User: The target is RhaS, an HTH-type transcriptional activator from Caproicibacter fermentans: MTGAHVTGDMGHFRPAFWVKKVPALTRGYVCKILSEKEFEEKTRSLKHFNTVLQFIEDNYDKKIRLKELADSANLSACHFCRTFKQITGKTLTNYVNEIRLEKAACFLKQTDLNITETALKCGFDSISYFNRLFSRHYKISPTKFRKANMQ

The starting design is a 65-residue minibinder: MEEKEILKEYIKEEYEEFMKDAKNEKEREKLRSKYERSLKLLEKLSPEEFVDEVMPELLFGGIFN

Predicted complex (target, then binder):
């Protein structure tokens, strides 16, 4: 049932089910085939969780604590972990790190912050880890990324 | 699913992701050691205690410093 969906191209399988309405569900995953009922349930769950996702977007550069987010969503920590993974496809840590990397890429394009300053401003505690994670994600080092995208 | 099983899966996924970025066996051993200790603590602590005491921040982020 994932055959047309084997390509991983969202535009080639029933995109009306989930591409337009649940972008968070499409960000870290290979295509899923959802019934119309399942799609509506995922969409409703995402709307309830939107405040958590917006908080992360607005505070990615600060310490983010799983328990505090779970409390704000009125969930136990365990249920938050499961719900967050179901909605985003990622653990909280991995989701936050991807946002931090995206913001770091923006800083490298738009500012003169050095690599260390960029990592710290994006909330990374370890410059060594930032460099490794950035390079794995973007396939080039932060320094090379800046050179390739000089303005 | 039992709360501890949910936390075990969470820890495992984070561990596996960090292992992708380890450069050498010393770093892999540090990650493995912390992962194994976290599992032992999860057996001893309630789920809430584990979250409060072991997961206040990113579990594996300091390994590469």
């Amino acid at each position: 049932m994932t055959g047309a969906h084997v390509t991983g191209d969202m535009g080639h399988f029933r995109p009306a089910f989930w591409v337009k309405k649940v972008p968070a569900l499409t960000r870290g995953y290979v295509c899923k085939i959802l019934s119309e009922k399942e799609f509506e349930e995922k969409t409703r769950s995402l709307k309830h969780f939107n405040t958590v996702l917006q908080f992360i977007e607005d505070n990615y550069d600060k310490k983010i604590r799983l328990k505090e987010l779970a409390d704000s969503a009125n969930l136990s920590a365990c249920h938050f972990c499961r719900t967050f993974k179901q909605i985003t496809g990622k653990t909280l840590t991995n989701y936050v790190n991807e946002i931090r990397l995206e913001k770091a890429a923006c800083f490298l394009k738009q500012t003169d912050l050095n690599i260390t300053e960029t990592a710290l401003k994006c909330g990374f505690d370890s410059i060594s880890y930032f460099n490794r994670l950035f390079s794995r994600h973007y396939k080039i080092s932060p320094t090379k990324f800046r050179k390739a995208n000089m303005q | 699913m039992e709360e501890k099983e949910i936390l075990k899966e969470y820890i495992k996924e984070e561990y596996e992701e960090f292992m992708k970025d380890a450069k050498n066996e010393k770093e892999r051993e540090k990650l493995r050691s912390k992962y194994e200790r976290s599992l032992k603590l999860l057996e001893k602590l309630s789920p809430e205690e584990f979250v409060d005491e072991v997961m206040p921040e990113l579990l594996f982020g300091g390994i590469f410093n």

How does it sit?

Model: The structures and binding outcomes here are all computed, not measured. The binder's first helix runs from target C78 and R82, past T91 and T93, to Y129 and R136. Its third helix touches target A77 and T93, while its tail reaches S126, Y129 and R132. This design is our first reference, the best so far, on which each variant builds.

User: If the E17->I, E48->R variant were made, would it lose grip on the target?

Model: Yes, its predicted grip loosens. In the first helix, I17 gives up the salt bridge to target R136 and the contact with N94. In the third, R48 gains a salt bridge to target E38 and a hydrogen bond to I33's backbone, but with the binder in a different pose. Neither replacement is kept.

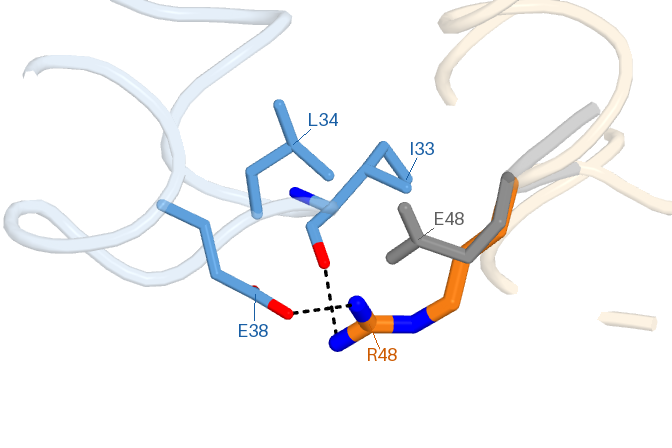
E48->R near target I33, L34 and E38, with the old binder overlaid on the new pose (old side chain gray, new orange, target residues blue). In every panel, a dashed line is a polar contact in that particular model; the text counts only contacts that most of the models share.

User: True or false: the M1->F, N65->S variant binds less tightly than the reference.

Model: True, it is predicted to bind less tightly. At the binder's two ends, F1 loses a faint contact with target R82, and the shorter S65 no longer hydrogen-bonds to target S126. The reference stands.

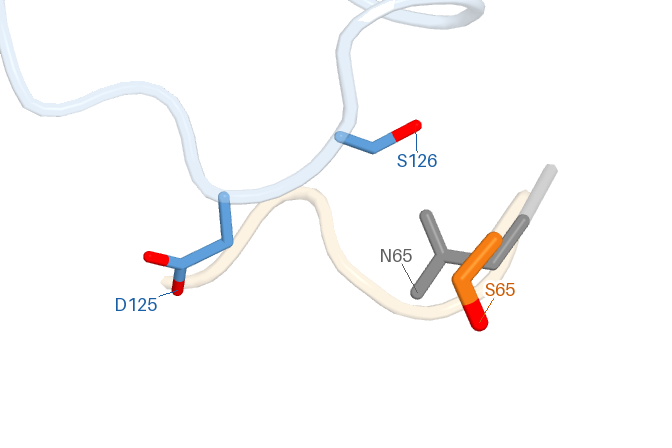
N65->S beside target D125 and S126.

User: True or false: V51->F changes binding very little.

Model: False; predicted binding deteriorates. In the third helix, V51 rests on target A77, whereas phenylalanine also reaches L66, C78 and C81. The ring may crowd this patch despite touching more of it, and valine stays.

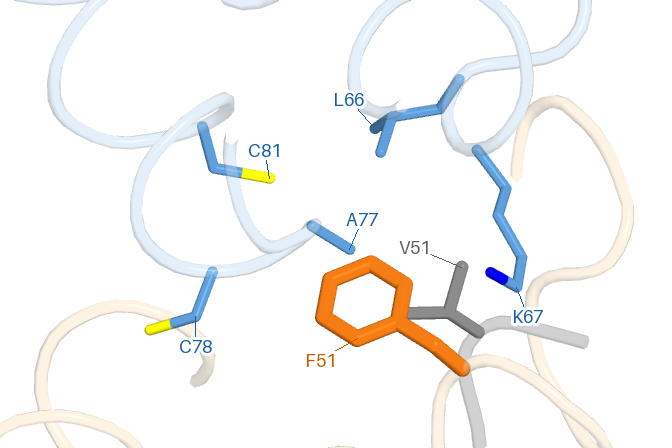
V51->F among target L66, K67, A77, C78 and C81.

User: Claim: the I6->F variant and the reference bind about equally. True or false?

Model: False; the variant is predicted to bind better and becomes the reference. This first-helix position moves from target C78 and R82 to C81 and R82, where a flat ring plausibly suits the cysteine and the long arginine side chain. Binder E14 also gains a hydrogen bond to target T91.

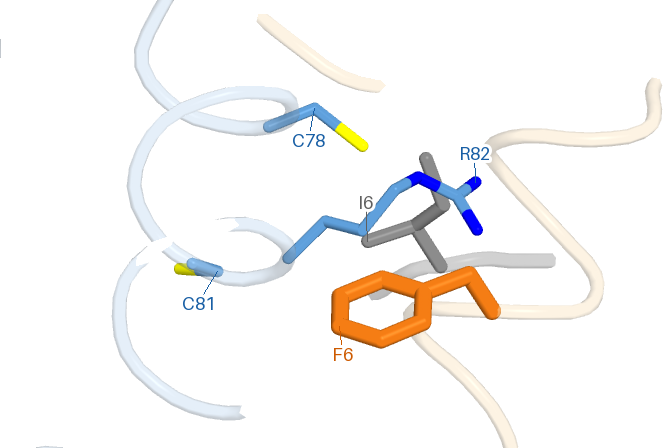
I6->F with target C78, C81 and R82.

User: Where does the D21->P, A22->P variant stand against the reference?

Model: Far behind in the prediction, with no reliable placement, so it is dropped. D21, ending the first helix, had a salt bridge to target R136 and a backbone hydrogen bond to R132, which A22 only grazed. Consecutive prolines remove that charge and may distort the turn.

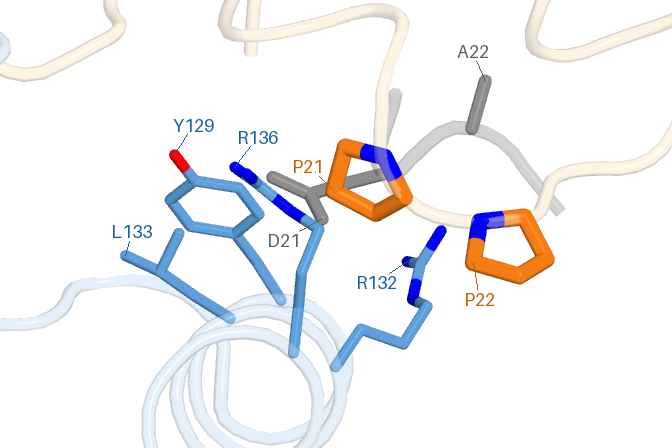
D21->P and A22->P overlaid on the earlier pose, near target Y129, R132, L133 and R136.

User: Would the Y10->L, E48->H variant lose grip?

Model: Yes, its modelled grip loosens greatly. In the first helix, Y10 lies against target C81 and T91 and hydrogen-bonds to L92's backbone; leucine, lacking the reach and the hydroxyl, keeps only T91. H48 loses contact with target S76 and A77. Either loss could matter, and both replacements are discarded.

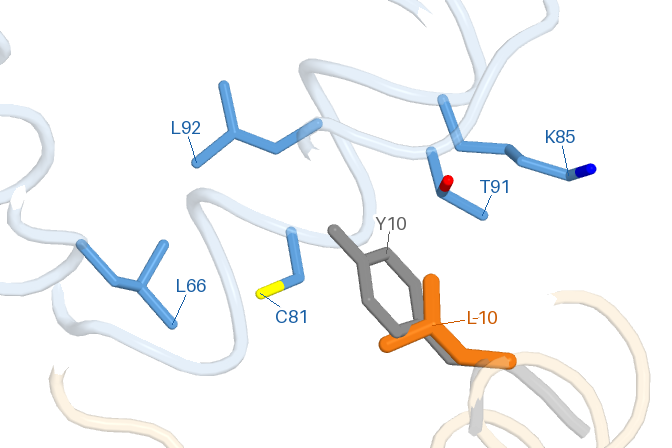
Y10->L with target L66, C81, K85, T91 and L92.

User: True or false: the E13->N, F64->Y variant binds less tightly than the reference.

Model: True, much less tightly, as computed. The neutral N13 in the first helix cannot keep the salt bridge to target K85, while Y64 in the tail still meets Y129. The lost charge pair is a likely cause, though it is not isolated. The reference holds.

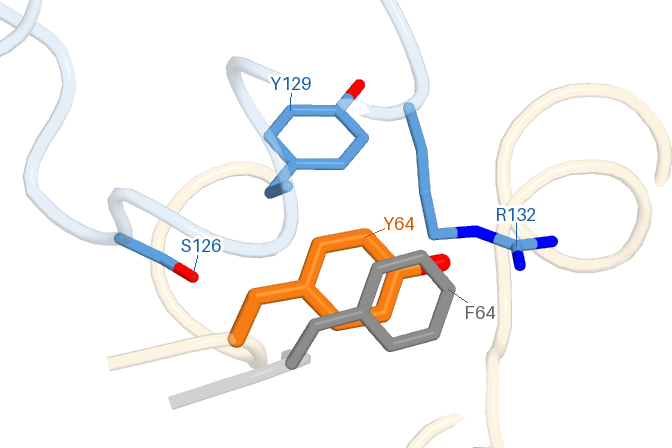
F64->Y near target S126, Y129 and R132.

User: True or false: E17->N with V51->A changes binding very little.

Model: False; predicted binding improves, and both carry forward. N17 trades the salt bridge to target R136 for a hydrogen bond to N94. A51 leaves target L66 and sits against A77 and C78, while the binder's loop residue L59 takes up L66 and F60 reaches I64 and L92. A smaller residue 51 may let that loop settle, but the pair shares the credit.

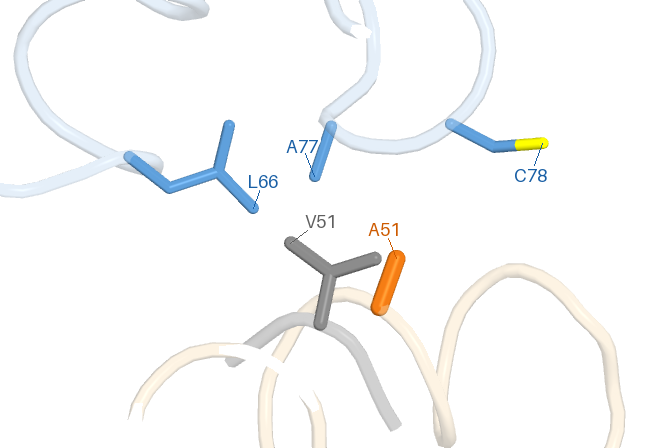
V51->A with target L66, A77 and C78.

User: Claim: the Y10->W, E14->Q variant and the reference bind about equally. True or false?

Model: False; the variant is predicted to bind far worse, without a dependable pose, and is set aside. These first-helix neighbours supplied hydrogen bonds, Y10 to target L92's backbone and E14 to T91 and T93. Tryptophan is bulkier and has no hydroxyl, and glutamine drops the charge; their effects cannot be separated.

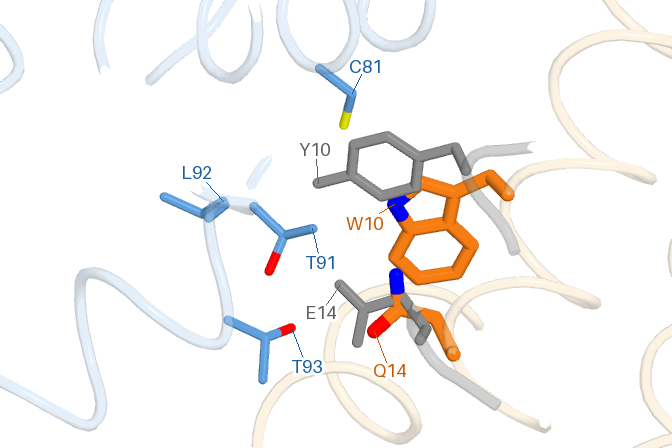
Y10->W and E14->Q with target C81, T91, L92 and T93.

User: Where does the E14->N, L59->K variant stand?

Model: Far behind the reference, according to the model. The shorter N14 still bonds to target T91 but not T93. K59 comes off target L66, and binder F60 loses I64 and L92, suggesting that a charge unsettles this hydrophobic loop. Neither is retained.

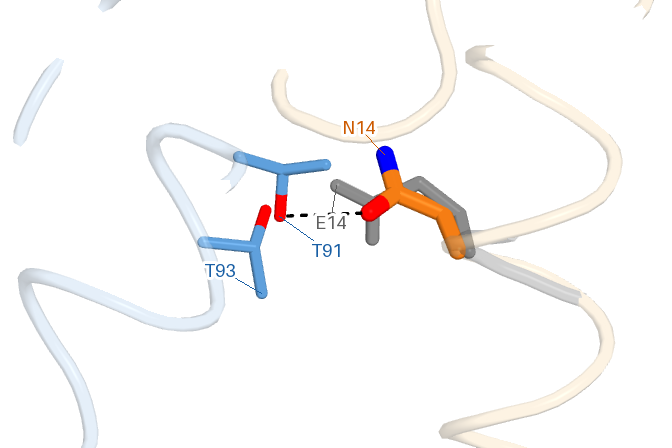
E14->N beside target T91 and T93.

User: Would the F60->T variant lose grip?

Model: Yes, its predicted grip loosens sharply. From the loop, F60 covers target I64, L92, T93 and V96, with a backbone hydrogen bond to T93. Threonine touches K63 and R65 instead, and binder F64 loses target Y129. The small polar side chain apparently cannot anchor the loop, so F60 stays.

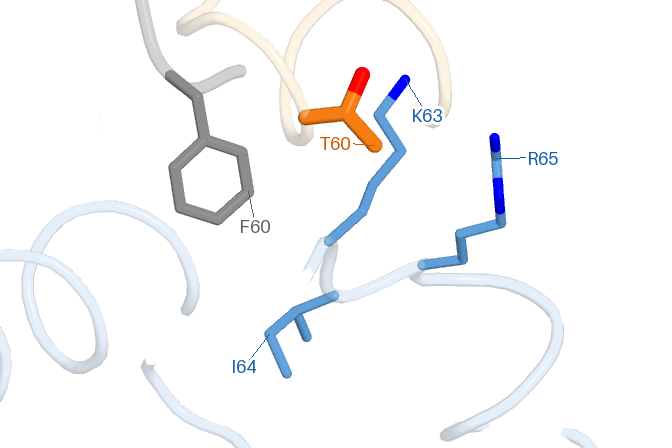
F60->T near target K63, I64 and R65, with the old binder overlaid on the new pose.

User: True or false: the E3->D, K20->A variant binds less tightly than the reference.

Model: False; it is predicted to bind more tightly and becomes the reference. Early in the first helix, D3 keeps target C78 and swaps a hydrogen bond to H79 for a salt bridge to R82. Near the other end, A20 still touches target R136 without placing a positive charge beside it. Both plausibly suit these arginines.

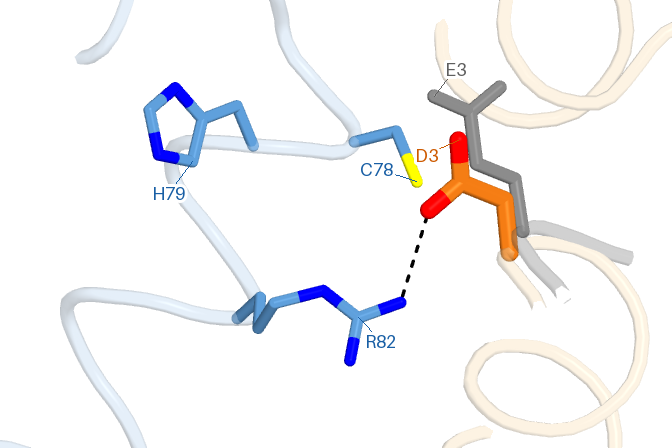
E3->D with target C78, H79 and R82.

User: True or false: D3->N with F6->E changes binding very little.

Model: False; predicted binding deteriorates badly, and the pose becomes uncertain. N3 lacks the charge that paired with target R82, and E6 removes the ring that lay on C81 and R82. Moving the acid one turn along the helix seems no substitute, and the reference remains.

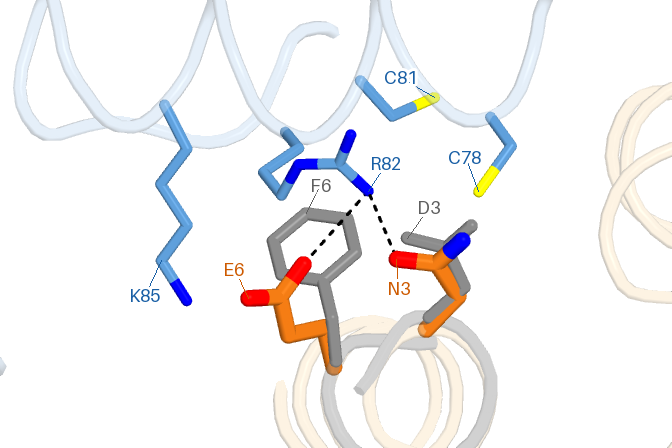
F6->E and D3->N with target C78, C81, R82 and K85.

User: Claim: the F18->N, D21->L variant and the reference bind about equally. True or false?

Model: False; the variant binds better in the model and takes over as reference. Late in the first helix, N18 leaves target T93 and only brushes Y129. L21 gives up the R136 salt bridge but nestles against Y129, R132, L133 and R136, whose rings and carbon chains may suit leucine. Binder G61 gains a backbone hydrogen bond to target Y129, and F64 reaches R132. Neither replacement is tested alone.

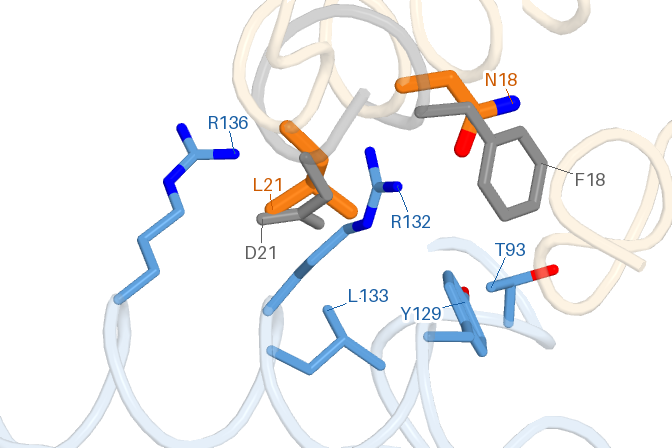
D21->L and F18->N with target T93, Y129, R132, L133 and R136.

User: Where does the F6->L, F64->H variant stand?

Model: Far behind the reference, as predicted, so it is dropped. L6 still touches target C81 and R82, but the more polar H64 loses Y129 and R132. Binder Y10 and E14 also lose hydrogen bonds to target L92 and T91, so the trouble may extend beyond the tail.

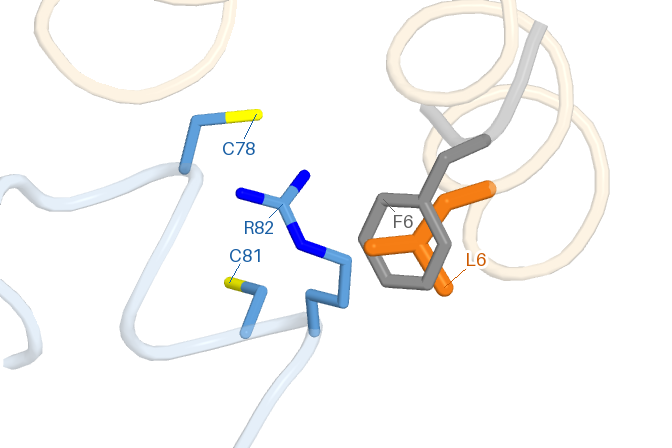
F6->L with target C78, C81 and R82.

User: Would the E2->Y, F6->L variant lose grip?

Model: Yes, its computed grip loosens greatly. Near the binder's start, E2 only skimmed target R82, and Y2 makes no lasting contact. L6 keeps R82 but loses C81, and binder Y10 again loses its bond to target L92. Suspicion falls on the missing ring, and the reference is unchanged.

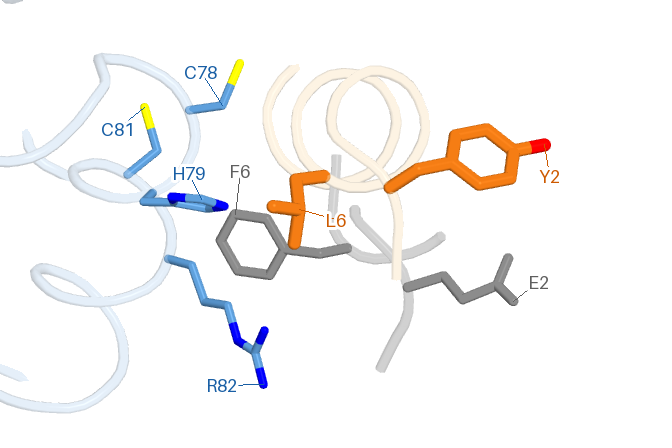
F6->L and E2->Y with target C78, H79, C81 and R82.

User: True or false: the E14->L, S38->A variant binds less tightly than the reference.

Model: False; predicted binding is roughly equal, and the reference stays. L14 rests on target T91 instead of hydrogen-bonding to T91 and T93, while position 38, in the second helix, has no stable target contact either way. Those bonds appear replaceable, perhaps offset by new contacts such as binder L59 on target L92.

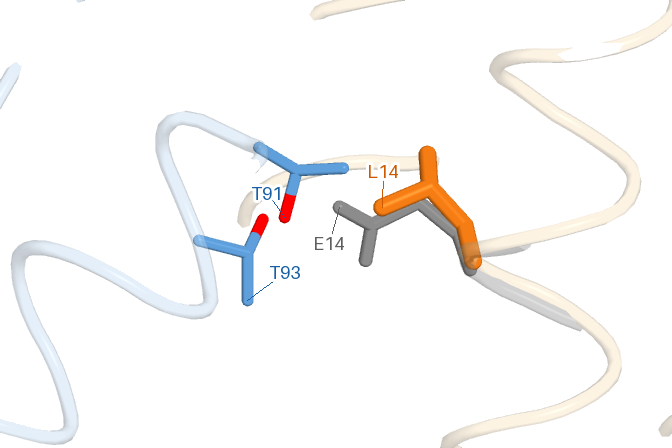
E14->L beside target T91 and T93.

User: True or false: F6->I changes binding very little.

Model: False; predicted binding deteriorates steeply. Isoleucine keeps target R82 but loses C81, and binder M1 and D3 lose their bonds to R82. This lone replacement suggests that the ring positions the whole start of the helix, so F6 stays.

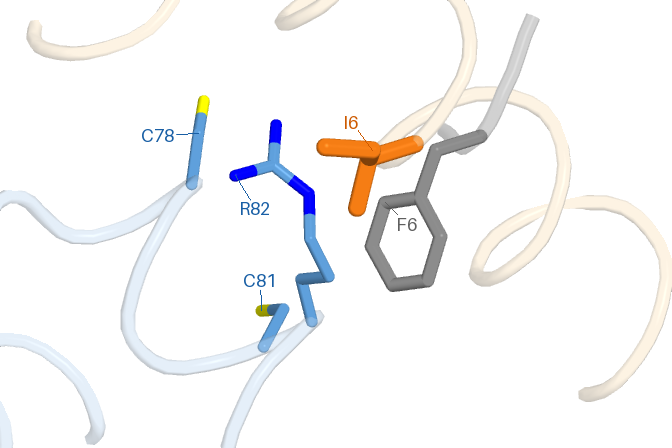
F6->I with target C78, C81 and R82.

User: Claim: the D52->E variant and the reference bind about equally. True or false?

Model: True, about equally in the prediction, so D52 remains. Either acid at this third-helix position only grazes target K67 and A77, so the extra length seems to offer little.

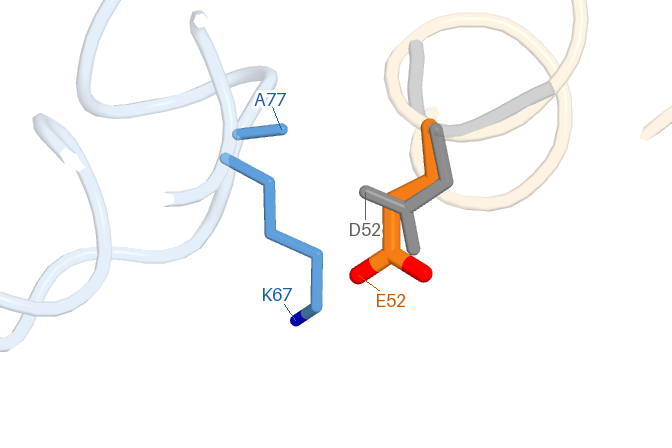
D52->E near target K67 and A77.

User: Which design is best overall, and what does this target want?

Model: The best carries E3->D, I6->F, E17->N, F18->N, K20->A, D21->L and V51->A: MEDKEFLKEYIKEEYENNMALAKNEKEREKLRSKYERSLKLLEKLSPEEFADEVMPELLFGGIFN

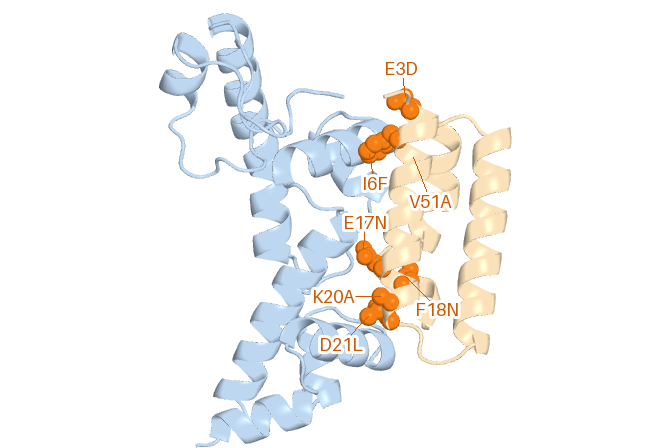
The final complex, with the target pale blue, the binder pale orange and side chains that differ from the start as orange spheres.

Its modelled interface is confident, and its predicted binding far exceeds the starting design's.

The predictions most clearly favor aromatic rings at two binder positions: F6 against target C81 and R82, and F60 over I64, L92, T93 and V96. With less certainty, because these were changed in pairs, they favor Y10 reaching target L92's backbone, acids at 3 and 13 facing R82 and K85, and N17 bonding to N94. They likewise favor hydrophobic L59 on target L66, and L21 and F64 around Y129 and R132, with a small residue at 51 and a neutral one at 20. Positions 14 and 52 show some tolerance.

They argue against bulk at binder position 51, losing the ring at 6 or 60, consecutive prolines at 21 and 22, and probably a charge at 59.